# Side-chain replacements in a minibinder against a DUF4390 protein

The target is a DUF4390 domain-containing protein from Cyanophyceae.

Target sequence: MLTRYRQPVSLSLISTDLPLRYVVQTVATLEQKDRESFHLLITEPSLASPSLLWLEISPYRVIMTRQAENQVCYRHFWERGVYGISRYWLGNGFFQGSENILQLRNFTRQLTLVNRPLPQQLQVEYELWSQVQLGRYVLKLEIHY

Starting binder sequence: SIIAELIQELKDIKADVIKKLSMLDKAEKAGDKKRAYALKKAIVDLLNRQEIVLKELAIEVAK

Backbone model:
């Protein structure tokens, strides 16, 4: 059975070694996909063009997509304990050619999901990499029932 | 036009990120920690700026 809820959430993305932080508290749409996985859609309000943050969450893998209405800005593929892909679309918004994609690696040092009968907390600790490390980051999601 | 300016800014961000990634690799190989830190911050700031420009572009296209 698939269910969809509106839930208050707190999301932060903070670098532990660079002066970078993003914090939001809002109402998100949670959709249970199966016993262990769910999607979360966060819509950041904008009067003209809302941006979307889409999270596909499972016990060992998280995919996060940032989208400005019709344009994917970036996507992170986090998988516990391994290197994954972080992809940024750097071209203009009218085409998504491969020449406009910056593909970086990430390394997921920790992925912790507190999933009682319902999901409550997610933490992803990761490094972003080119040929060198581009910082360390902690993504924290709390869902408030 | 505002749209053409935003598209040009996206192109400039792309070029600057690629350039700074190369400069970062060189700074790390040289052991220049201060320069490497500044480049890492600048690269991440550019990636965040790119998201902002894409949002602005979507607004202008919708008009």
């Amino acid at each position: 059975m698939l269910t969809r809820y509106r839930q208050p959430v707190s999301l932060s993305l903070i670098s532990t070694d660079l002066p970078l932080r993003y914090v939001v508290q809002t109402v998100a749409t949670l959709e249970q996909k199966d016993r262990e996985s769910f999607h979360l859609l966060i819509t950041e309000p904008s009067l003209a063009s809302p941006s979307l943050l889409w999270l596909e969450i499972s016990p060992y893998r998280v995919i996060m997509t940032r989208q400005a209405e019709n344009q994917v800005c970036y996507r992170h593929f986090w998988e516990r304990g391994v290197y994954g892909i972080s992809r940024y679309w750097l071209g203009n918004g009218f085409f998504q050619g491969s020449e406009n994609i910056l593909q970086l690696r990430n390394f997921t040092r920790q992925l912790t999901l507190v999933n009682r009968p319902l999901p409550q907390q997610l933490q992803v600790e990761y490094e972003l990499w080119s040929q060198v490390q581009l910082g360390r980051y902690v993504l924290k999601l709390e869902i408030h029932y | 036009s505002i749209i053409a300016e935003l598209i040009q800014e996206l192109k400039d961000i792309k070029a600057d990120v690629i350039k700074k990634l190369s400069m970062l690799d060189k700074a790390e190989k040289a052991g220049d920690k201060k320069r490497a830190y500044a480049l890492k911050k600048a690269i991440v700031d550019l990636l965040n700026r790119q998201e902002i420009v894409l949002k602005e572009l979507a607004i202008e296209v919708a008009k």

All structures and binding outcomes here are predicted by computation, and none comes from an experiment.

## Contacts along the two binder helices

The mutant K14R/L21P, in binder helix 1, is predicted to impair binding. In the parent sequence, Lys14 rests on target Leu90 and hydrogen-bonds to target Asn100 and the Glu99 backbone, while binder Leu21 meets target Leu102 and Leu134. The mutant cannot be placed reliably. Proline may disrupt the helix, but its effect is not separated from arginine's.

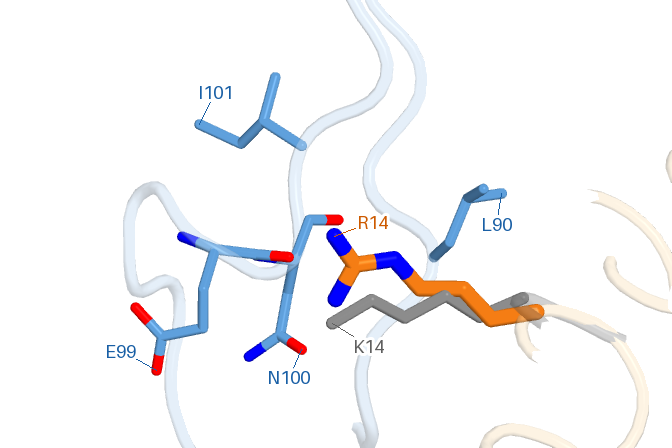
K14R overlaid on the parent pose near target Leu90, Glu99 and Asn100, with the old side chain gray, the new one orange and target residues blue. Here and below, any dashes link polar atoms that lie close in one sampled model; a bond that most other predictions lack is treated as absent in the text.

L21K with L54E is also predicted to impair binding. Binder Leu21 lies against two target leucines, and Leu54, in helix 2, against target Gln71 and Cys73. No dependable complex emerges, plausibly because burying charges where leucines sat is costly.

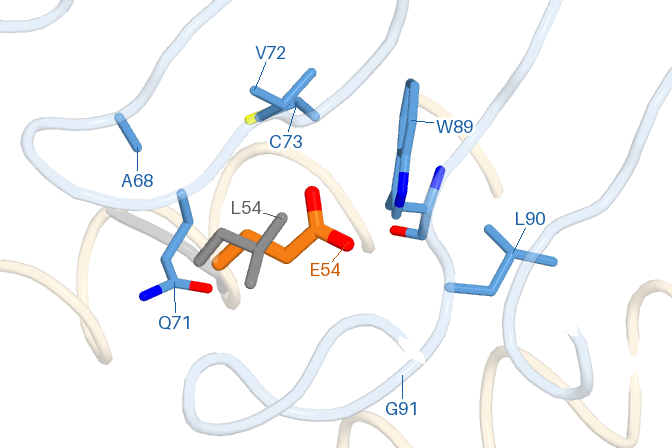
L54E overlaid on the parent pose near target Gln71, Val72 and Cys73.

In helix 2, the replacements E51L and I59Y are predicted to impair binding. Binder Glu51 forms a salt bridge with target Arg66, whereas binder Ile59 only grazes target Ala48 and Ser49. Losing the charge pair is a reasonable explanation, though the mutant's position is uncertain and tyrosine may contribute.

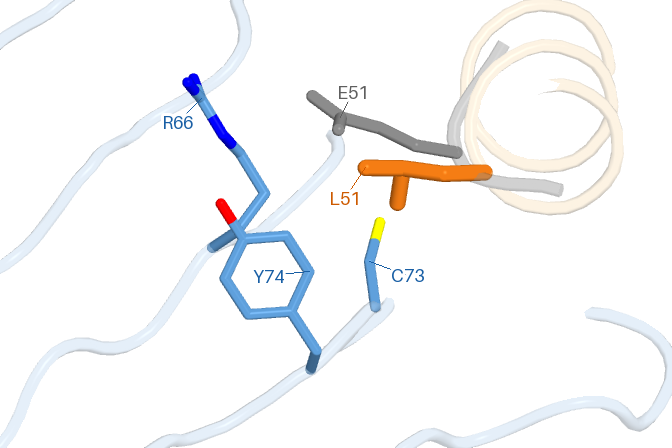
E51L overlaid on the parent pose near target Arg66, Cys73 and Tyr74.

## The target's Leu18 loop and Leu90 region

Y37T together with K40G is predicted to impair binding severely. Both helix 2 residues originally lean on target Leu18, and binder Lys40 also hydrogen-bonds to the backbone of target Gln133. The mutant has no well-defined placement. The shorter residues probably cannot reach these loops, and glycine may loosen the helix.

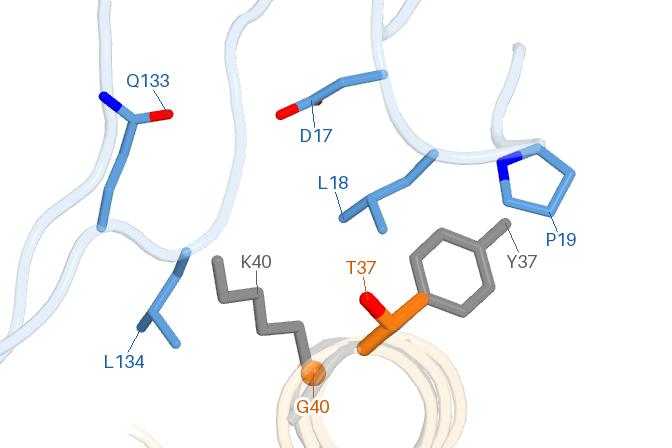
Y37T and K40G overlaid on the parent pose near target Leu18, Pro19 and Gln133.

The helix 1 pair I7R/V17T is predicted to improve binding. Binder Ile7 and Val17 scarcely reach target Asn92 and Leu102, respectively. In the mutant, Arg7 lies against target Phe94 and Thr17 against target Leu90. Binder Lys14 also gains contact with target Gly91, while binder Lys55 leaves target Ala68. Arginine's length and flat, charged tip may suit the aromatic ring, although neither replacement is tested alone. This mutant becomes the parent sequence.

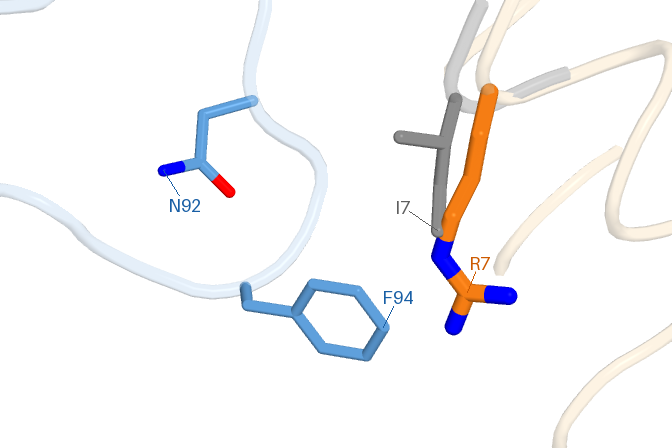
I7R with target Asn92 and Phe94.

Combining Y37A and D45K is predicted to impair binding greatly. Alanine removes the binder ring that covers target Leu18, and lysine reverses a helix 2 charge at the fringe of target Leu20. No trustworthy pose results. Both mutants that shorten binder Tyr37 fare badly, suggesting that its bulk matters, but each carries a second change.

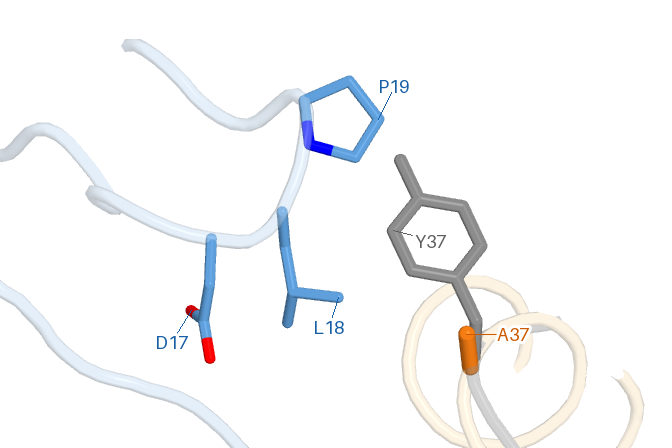
Y37A overlaid on the parent pose near target Asp17, Leu18 and Pro19.

E28D with K40N is predicted to impair binding sharply. In the parent sequence, Glu28 of helix 1 touches target Val132, and Lys40 spans target Leu18 and Gln133. Both replacements are polar but shorter, so reach may matter here, although the model offers no firm geometry to confirm it.

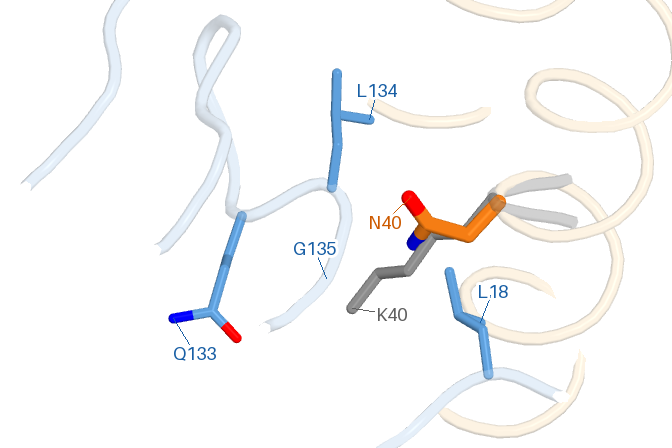
K40N overlaid on the parent pose near target Leu18, Gln133 and Leu134.

Made together, R7I and K14W are predicted to impair binding substantially. The first removes the arginine lying on target Phe94. The second removes a lysine that contacts target Leu90 and Gly91 and hydrogen-bonds to target Glu99 and Asn100. The complex is poorly defined, perhaps because rigid tryptophan cannot mimic a slender chain with a charged end.

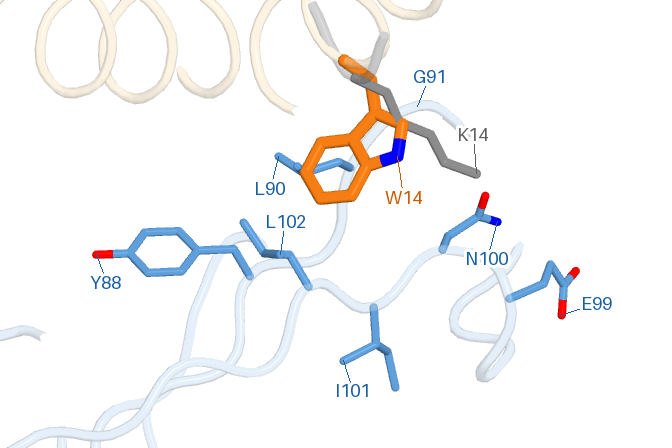
K14W overlaid on the parent pose near target Leu90, Gly91, Glu99 and Asn100.

## The target strands around Cys73, Tyr88 and Leu102

The mutant L54F/I59K is predicted to improve binding. In the parent sequence, Leu54 contacts target Cys73, whereas Phe54 spreads across target Arg66, Gln67, Ala68, Gln71, Val72, Cys73 and Phe94. Binder position 59 trades its contact with target Ser49 for a glancing one with target Pro50. Nearby, binder Gln50 gains a hydrogen bond to the target Cys73 backbone, and binder Glu51 shifts its packing from target Arg66 to Tyr74. The ring plausibly fills this surface better than leucine, though the paired change leaves the credit open. Both replacements enter the parent sequence.

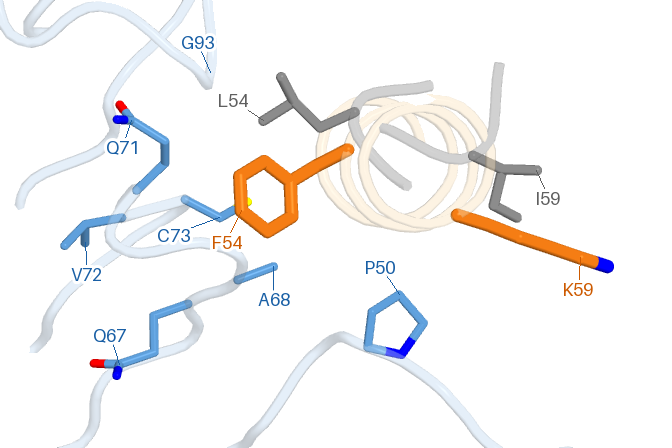
L54F and I59K with target Pro50, Gln67, Ala68, Gln71, Val72 and Cys73.

L10I plus L47S is predicted to impair binding strongly. Binder Leu10, in helix 1, nestles against target Gly91, with a hydrogen bond between their backbones. Binder Leu47, in helix 2, sits on target Tyr88. The mutant lacks a reliable pose. Serine probably gives up nonpolar contact, while isoleucine's branch near the backbone may hinder the close approach to glycine.

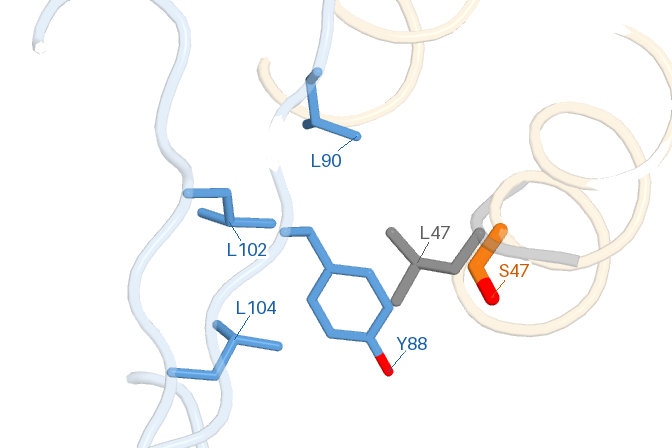
L47S overlaid on the parent pose near target Tyr88, Leu90 and Leu102.

L21F and E28K are together predicted to impair binding considerably. The binder adopts a different pose, in which Phe21 touches target Leu90, Asn100 and Ile101 as well as leucine's former partner, Leu102. Binder Lys28 finds no stable contact to replace that with target Val132. A broader footprint for one residue therefore need not mean a better interface.

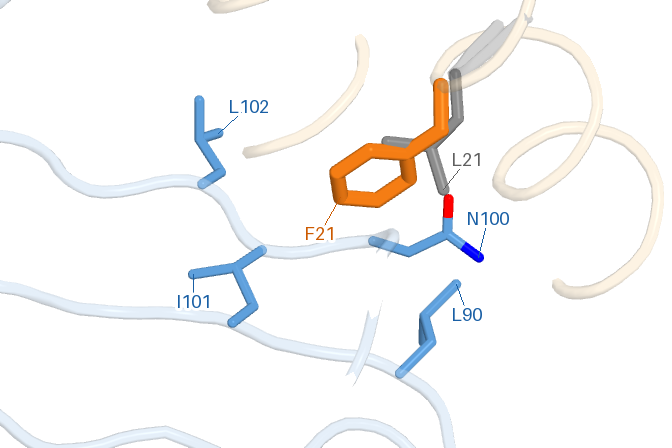
L21F with target Leu90, Asn100, Ile101 and Leu102, with the parent binder overlaid on the mutant pose.

The helix 2 replacements L47I and L57I are predicted to impair binding by a wide margin. Binder Ile47 still meets target Tyr88, but position 57 moves from target Phe94 to Glu69. Binder Gln50 loses its hydrogen bond to target Cys73 and gains one to target Gly91, while binder Glu51 and Phe54 stop packing against target Tyr74 and Gln67, respectively. Altered branching appears to unsettle the neighboring contacts.

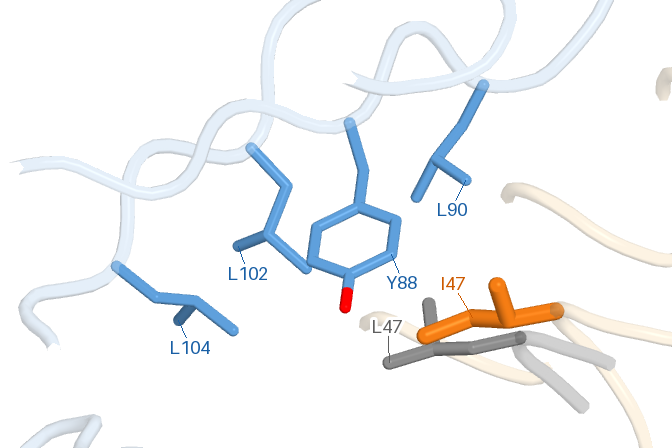
L47I with target Tyr88, Leu90, Leu102 and Leu104.

## The target's flanking loops and adjoining strands

L24W paired with N48M is predicted to impair binding severely. Binder Leu24, in helix 1, abuts target Val132, while Asn48, in helix 2, only brushes target Leu20. Tryptophan may crowd the loop, but without a credible pose the cause stays unresolved.

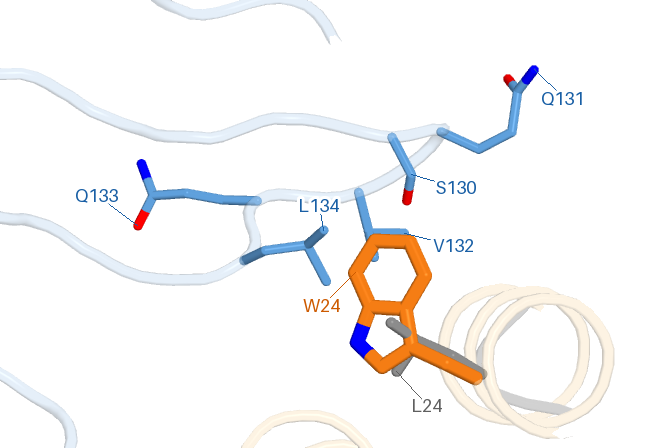
L24W overlaid on the parent pose near target Gln131, Val132 and Gln133.

Near the end of helix 2, A58R and K59L are predicted to impair binding greatly. Binder Ala58 fits against target Pro50 and Phe94, whereas Arg58 forms a salt bridge with target Glu69. Binder position 59 moves from the edge of target Pro50 onto Ala48. Binder Gln50, Glu51 and Phe54 lose the same contacts as in L47I/L57I, suggesting that the new charge pair cannot make up for disturbed packing.

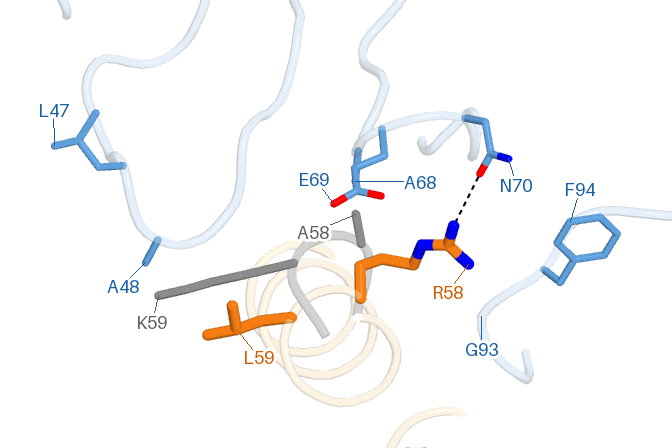
A58R and K59L with target Ala48, Glu69 and Phe94.

The mutant L10K/E28Q is predicted to impair binding strongly. It puts a charge where the binder closely approaches target Gly91 and removes one beside target Val132. Its placement is uncertain. Every mutant altering binder Leu10 or Glu28 does much worse, although none isolates either position.

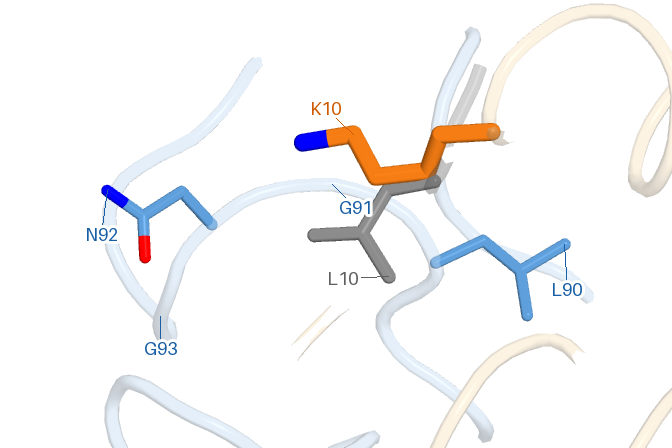
L10K with target Leu90, Gly91, Asn92 and Gly93.

T17V with K59I, which restores two starting residues, is predicted to improve binding. Binder Val17 keeps threonine's contact with target Leu90, and binder Ile59 settles on target Ser49, where lysine only skimmed target Pro50. Binder Lys55 ceases to pack against target Arg66. Valine may better match its nonpolar neighbor, and isoleucine may fit the loop more closely, but their shares are unknown. Both are kept.

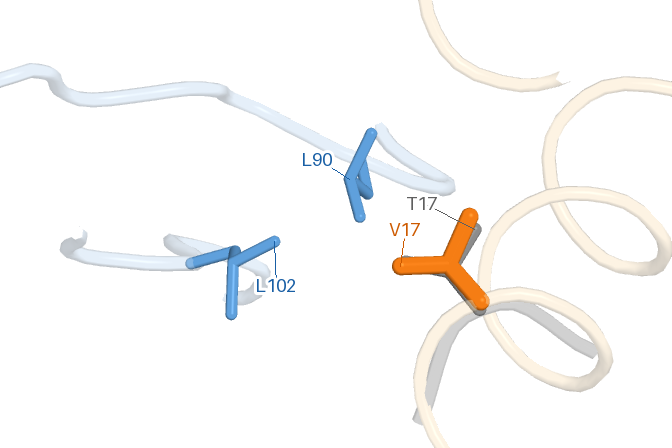
T17V with target Leu90 and Leu102.

## The interface as a whole

The best design overall is this last mutant: SIIAELRQELKDIKADVIKKLSMLDKAEKAGDKKRAYALKKAIVDLLNRQEIVFKELAIEVAK

It differs from the start only by I7R and L54F, which together are predicted to improve binding greatly. Its interface is modelled with confidence, with binder Arg7 now lying against target Gly93.

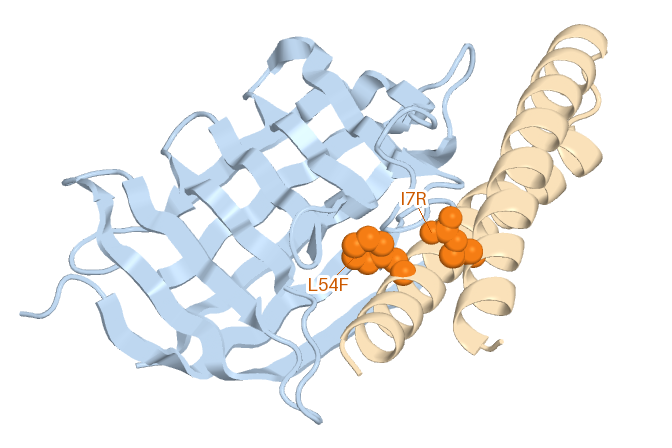
The final complex, with the target pale blue, the binder pale orange and the I7R and L54F side chains as orange spheres.

On binder helix 2, the predictions favor phenylalanine at 54 over the target strands around Cys73, supported by hydrogen bonds from binder Gln50 and a salt bridge from binder Glu51 to target Arg66. They favor the binder's nonpolar Leu57, Ala58 and Val61 around target Phe94, its Leu47 on target Tyr88, and its long Tyr37 and Lys40 side chains at target Leu18.

On helix 1, the preferred set is arginine at 7, leucines at 10, 21 and 24, a hydrogen-bonding lysine at 14 and glutamate at 28. With the caution that all replacements come in pairs, the predictions argue against charge, proline or altered branching at the contacting leucines, larger side chains at 14, 21, 24 or 58, and shortening the residues that reach the target's loops.